# A nanobody against a Campylobacter phosphorelay protein

The starting design is a 116-residue nanobody that sets all three CDR loops against a mostly helical face of a Campylobacter phosphorelay protein.

Target sequence: SLDKLIVNLSRDDKFQSNSLELNRIFHNIKTASQYLDLSPIAKLSAIAEDITDRLKSNRTTGVKASNELIDWLLLVADQLQGYLDDIENDEIYLRILNPKIIAIPNEIFN

Starting nanobody: EVKLVESGGGLVQPGGSLRLSCAASGSDFIIYIMGWYRQTPGKQRDLVADIVIFGSTDYGDSVKGRFTISRDNTKNTVYLQMNSLKPEDTAVYYCYGFAGFGLEYWGQGTQVTVSS

Modelled complex:
Amino acid sequence: SLDKLIVNLSRDDKFQSNSLELNRIFHNIKTASQYLDLSPIAKLSAIAEDITDRLKSNRTTGVKASNELIDWLLLVADQLQGYLDDIENDEIYLRILNPKIIAIPNEIFN
Amino acid sequence: EVKLVESGGGLVQPGGSLRLSCAASGSDFIIYIMGWYRQTPGKQRDLVADIVIFGSTDYGDSVKGRFTISRDNTKNTVYLQMNSLKPEDTAVYYCYGFAGFGLEYWGQGTQVTVSS
């Protein structure tokens, strides 16, 4: 799933393919959430999409995602899954945003 | 304190062009999403365009192909080039910045009027 794709951004043999796949996933979440007027999801997804677009556009060999970025993306994935579960279960109160997500990483490459 | 300062609004003929600018000052942190919303009286603010730190863009359907958003990260400045302006584009345009949840910023708004 998302977690496996994200963790493998630390691997040379997976970096490019997983950056591309993650970019597609975050784009799809962003466009769906914009259509549904789900602003927190849309903004989080837009930032993740932008970062993964930067990763997939990198042509330098041996470059990997930083551990800080991987940790941040894992928090984002957990938050997005939680929102989707809340919506699927018809919860009138969506779960709170994990406050660690606010600290978006300064360094995205290792 | 973060301050968004807009410029470039005004009165223009249909078919004309305007360029809006918005500079962010006072920020100790990255403003990841910058953009423009617009509002007419009695309506909610609608997205016109936004741009993320590395260049990803989104546009409202009614402005696609006519408006172009760009940013200069060294100046913390976002620009909106508005071409082929129509009377329907008349609104107050607000600069927007997003640096994280609880860190959202709005400019004071600048009036754009498209009239003959």

Numbering is sequential along each chain, with no antibody scheme. The binder's Y32, I33, V52 and F98 gather around target I47, while CDR2 hydrogen-bonds to target D50. Every structure and outcome here comes from prediction rather than measurement. Each trial makes one or more swaps in the incumbent, the best nanobody so far.

## The aromatic side chains of the three loops

What is the expected binding outcome of F98G? Binding is predicted to be much weaker. The binder's F98 lies against target K43 and I47, and with glycine there no reliable complex emerges. Losing the ring likely removes nonpolar contact and loosens CDR3.

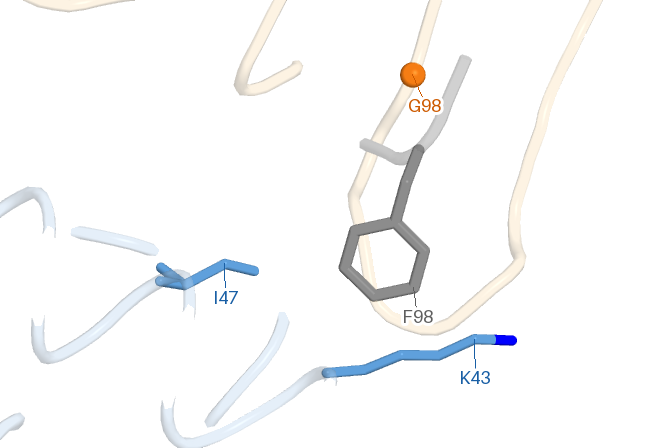
F98G beside target K43 and I47, with the old side chain gray, the new orange and target residues blue. Here and below, any dashes link polar atoms that lie close in one sampled model; only those that persist from model to model count as bonds in the text.

Is I53Y/F54Y bad news for binding? No, predicted binding rises, and this becomes the incumbent. Binder position 53 still only grazes target D50. Y54 keeps the backbone hydrogen bond to D50 and the contacts with target D50, I51, R54 and I108, while binder Y32 now reaches target I51. The fit may be snugger, though neither swap can be credited alone.

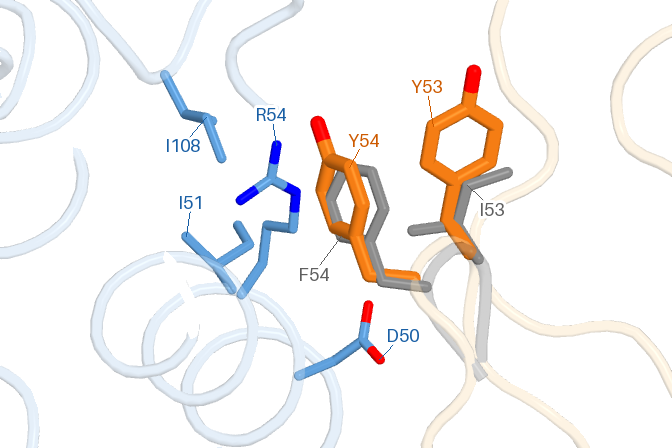
I53Y/F54Y with target D50, I51, R54 and I108.

Is Y96D/L103A tolerated without loss of affinity? No, predicted affinity falls sharply. Binder Y96 rests on target K43 and L103 brushes target I102, but the variant cannot be placed with confidence. Aspartate might seem a natural partner for lysine, yet its short side chain may not replace what the ring supplies.

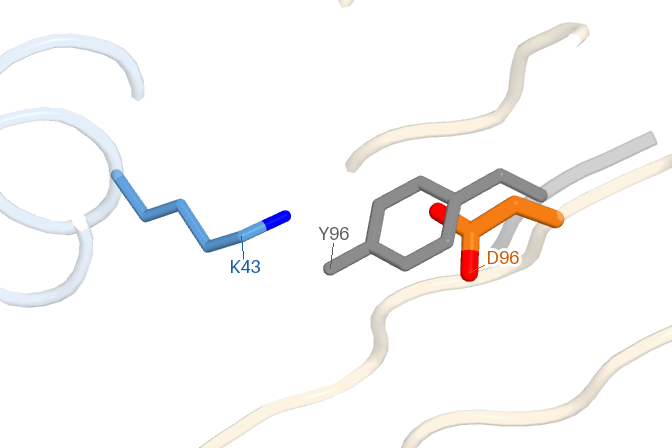
Y96D beside target K43.

Y32W/E104R is expected to bind better than the incumbent: agree or disagree? Disagree; it is predicted to bind far worse. Binder Y32 touches target I47, I51 and I104 and hydrogen-bonds to the backbone of target P105, while binder E104 skims target K43. The variant has no dependable pose, so either the larger ring or a positive charge near lysine could be responsible.

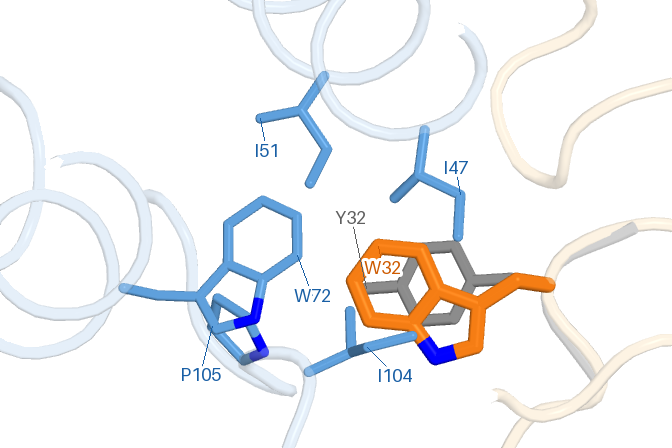
Y32W laid onto the earlier pose, with target I47, I51, W72, I104 and P105.

What should we expect from Y54H/D58L? A steep drop in predicted binding. Histidine offers a smaller, more polar ring to target I51 and I108, and leucine cannot make binder D58's hydrogen bond to target Q34. Both are plausible costs, but there is no trustworthy structure to inspect.

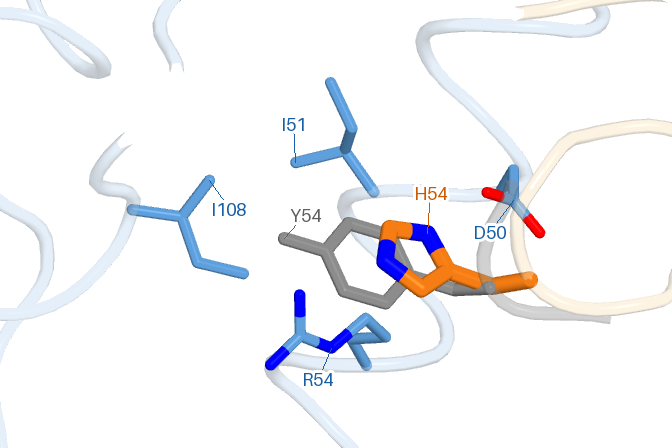
Y54H with target D50, I51, R54 and I108.

## The patch around target I47

Does Y32W/G100L/F101N spell trouble? No, modelled binding improves, and all three swaps carry forward. Binder W32 keeps the contacts with target I47, I51 and I104, though not the bond to P105. L100 reaches target I47 and I104, where glycine had no steady contact. N101 gives up phenylalanine's hold on target P40, L44 and L97 and merely brushes I102.

Elsewhere, binder Y53 gains a backbone hydrogen bond to target D50, and D58 regains a salt bridge with target K30. Covering the central isoleucines may outweigh the lost contacts.

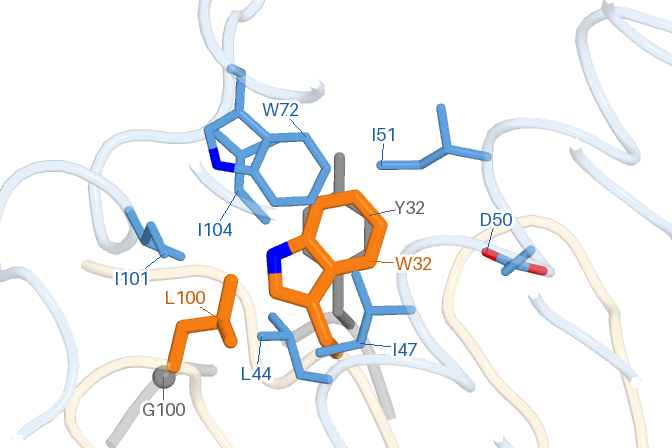
Y32W and G100L among target L44, I47, D50, I51, W72, I101 and I104.

Is the reversal W32Y tolerated? No, much of the predicted affinity is lost, along with any convincing pose. This lone swap shows that tryptophan matters in the present design, probably because its broad ring covers the target isoleucines better. It also casts suspicion on E104R in the earlier pair, although the surrounding residues differ.

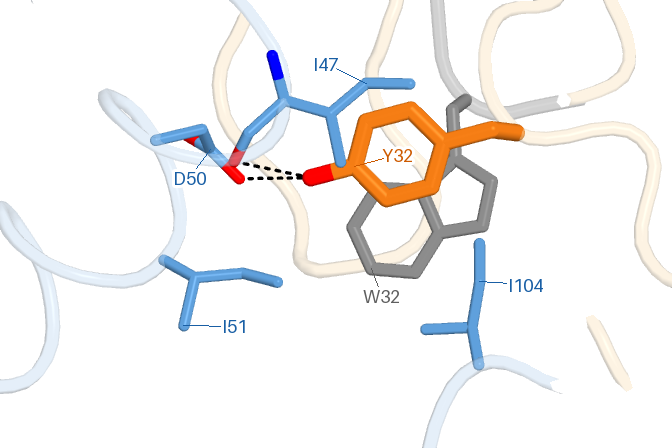
W32Y with target I47, D50, I51 and I104.

Suppose someone claims that I33L/Y53F beats the incumbent. Do you agree? You should disagree; computed binding is far worse. Binder I33 sits against target K43 and I47, and Y53 bonds to target D50 through its backbone, which phenylalanine could also do. These contacts do not explain why such mild swaps leave no reliable pose.

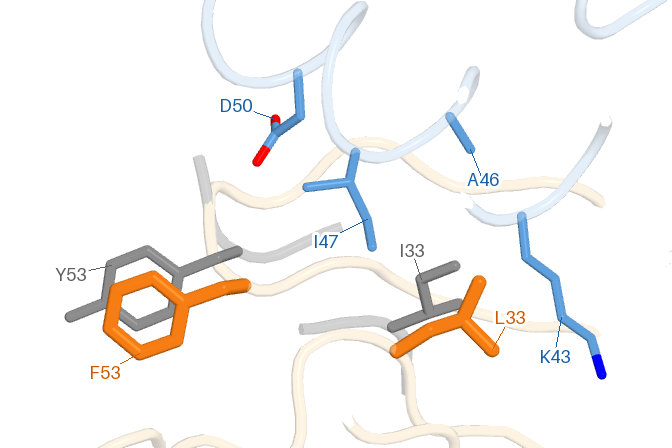
I33L/Y53F with target K43, A46, I47 and D50.

What is the likely effect of V52A? Predicted binding improves, and the variant becomes the incumbent. Alanine stays against target D50 but lets go of I47, and binder I33 loses touch with target K43. Meanwhile, binder W32 gains a hydrogen bond to D50. The smaller side chain may give the tryptophan and aspartate room to meet.

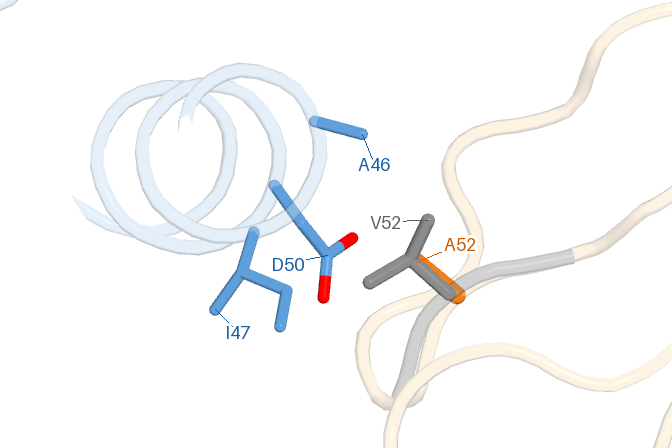
V52A beside target A46, I47 and D50.

Frankly, is F98W bad news? Yes, predicted binding suffers. Both rings lie on target K43 and I47, so the contacts offer no clear cause. Since glycine also loses here, phenylalanine may be close to the size this site accommodates.

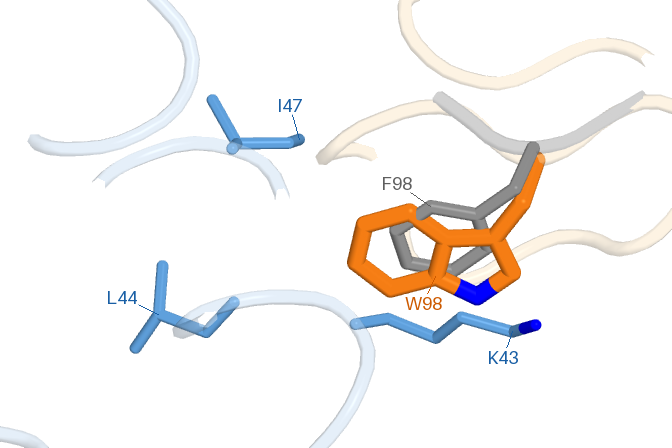
F98W with target K43, L44 and I47.

## CDR2 and its neighbours around target D50

Can the binder take Y54L/S56P without losing affinity? No, expected affinity drops heavily, and no credible complex appears. Leucine removes the ring lying against target I51, R54 and I108. Binder S56 bonds to target D50 through both backbone and side chain, and proline has neither the amide hydrogen nor the hydroxyl for that.

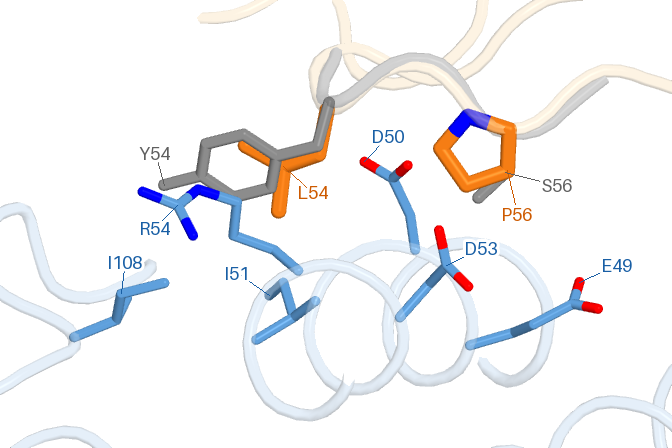
Y54L/S56P laid onto the earlier pose, with target E49, D50, I51, D53, R54 and I108.

S56T is expected to make a better binder than the incumbent: agree or disagree? Agree; it is predicted to bind better, and the swap is kept. Threonine preserves serine's hydrogen bonds to target D50 and adds contact with target E49. Its extra methyl group seems to add packing without disturbing the polar network.

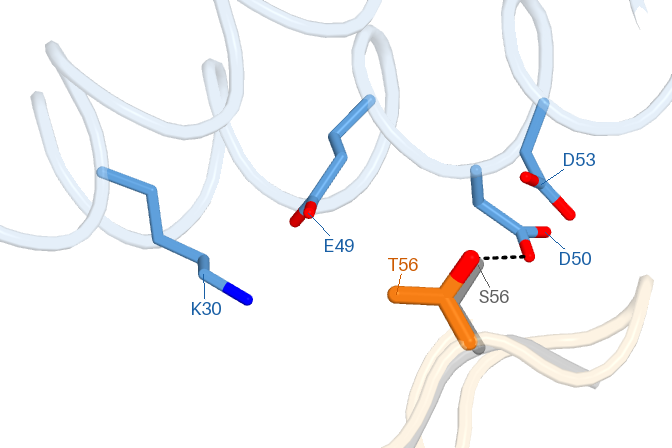
S56T with target K30, E49, D50 and D53.

What outcome would you expect for W32F/G55M? Computed binding is greatly diminished. Binder F32 still meets the same target isoleucines but cannot hydrogen-bond to D50, and binder L100 loses target I101. M55 keeps glycine's backbone bond to D50. The missing ring NH is one likely cost, and replacing a flexible glycine may be another.

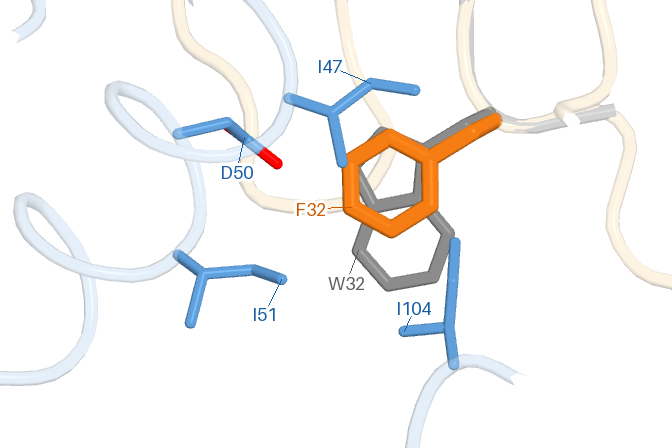
W32F with target I47, D50, I51 and I104.

Is W32Y/Y54F/L100A bad news for binding? Yes, modelled binding suffers badly. Binder Y32 still bonds to target D50, and F54 keeps tyrosine's contacts. However, L100 spans target L44, I47, I101 and I104, whereas alanine only grazes I102 and I104. Binder Y53 also loses its backbone bond to D50. Uncovering the hydrophobic patch probably contributes, though W32Y has already hurt on its own.

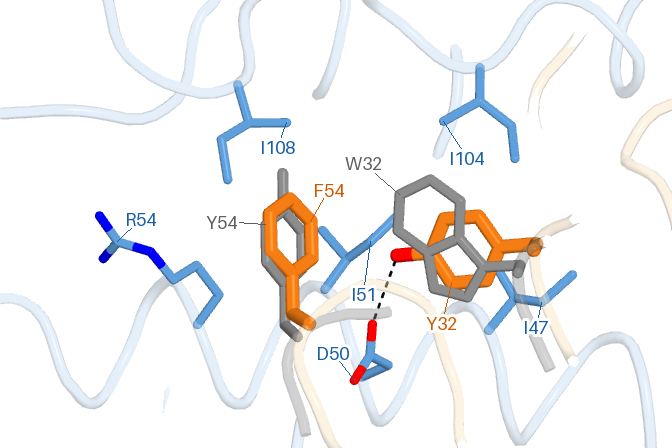
W32Y and Y54F with target I47, D50, I51, R54, I104 and I108.

Does affinity survive Y54V? No, it is predicted to fall steeply, and the variant finds no dependable pose. A short, branched valine probably cannot stretch from target D50 and I51 to R54 and I108 as an aromatic ring does. That fits the losses in the trials with histidine and leucine here.

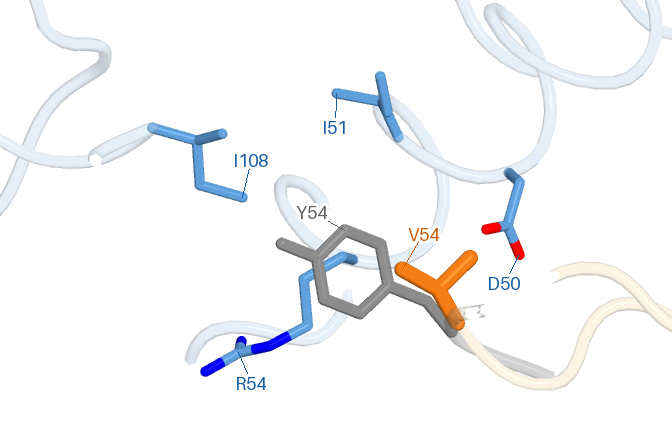
Y54V laid onto the earlier pose, with target D50, I51, R54 and I108.

Would you agree that A52L/Y53L/Y54F outdoes the incumbent? Disagree; computed binding is far worse. Binder L52 adds contacts with target A46 and I47, L53 keeps its backbone bond to D50, and binder I30 reaches target I104. But F54 loses target I108, T56 loses target E49, and D58 loses both target K30 and Q34. Bulk at position 52 may displace CDR2, although this trial does not isolate it.

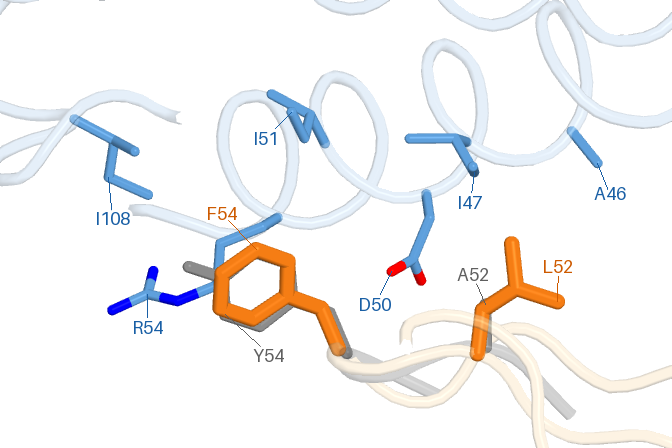
A52L and Y54F with target A46, I47, D50, I51, R54 and I108.

## The whole interface

The best design carries Y32W/V52A/I53Y/F54Y/S56T/G100L/F101N. Its interface is confidently modelled, and it is predicted to bind far better than the start.

Final nanobody: EVKLVESGGGLVQPGGSLRLSCAASGSDFIIWIMGWYRQTPGKQRDLVADIAYYGTTDYGDSVKGRFTISRDNTKNTVYLQMNSLKPEDTAVYYCYGFALNGLEYWGQGTQVTVSS

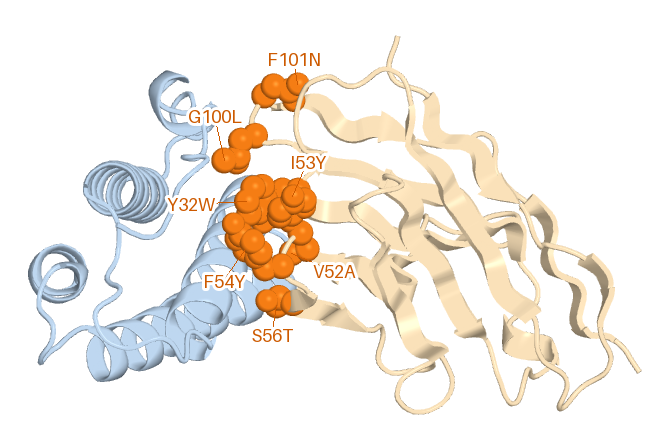
The final complex, with the target pale blue, the binder pale orange and side chains that differ from the start as orange spheres.

What does this target want? The predictions favor hydrophobic cover over target I47 and its neighbours: tryptophan at binder position 32, phenylalanine at 98 and probably leucine at 100, alongside I33. They also favor surrounding target D50 with hydrogen bonds from W32, the backbone of binder residues 53 to 56, and a threonine hydroxyl at 56. CDR2 does best with a small residue at 52 and a large aromatic at 54. At the edges, binder D58 pairs with target K30 and Q34, and binder Y96 hydrogen-bonds to target K43.

The predictions most clearly disfavor shrinking binder W32, putting valine at 54, and replacing F98 with glycine or tryptophan. Evidence from combined swaps also warns against proline at 56, bulk at 52 or 55, alanine at 100, arginine at 104, and giving up D58 or Y96.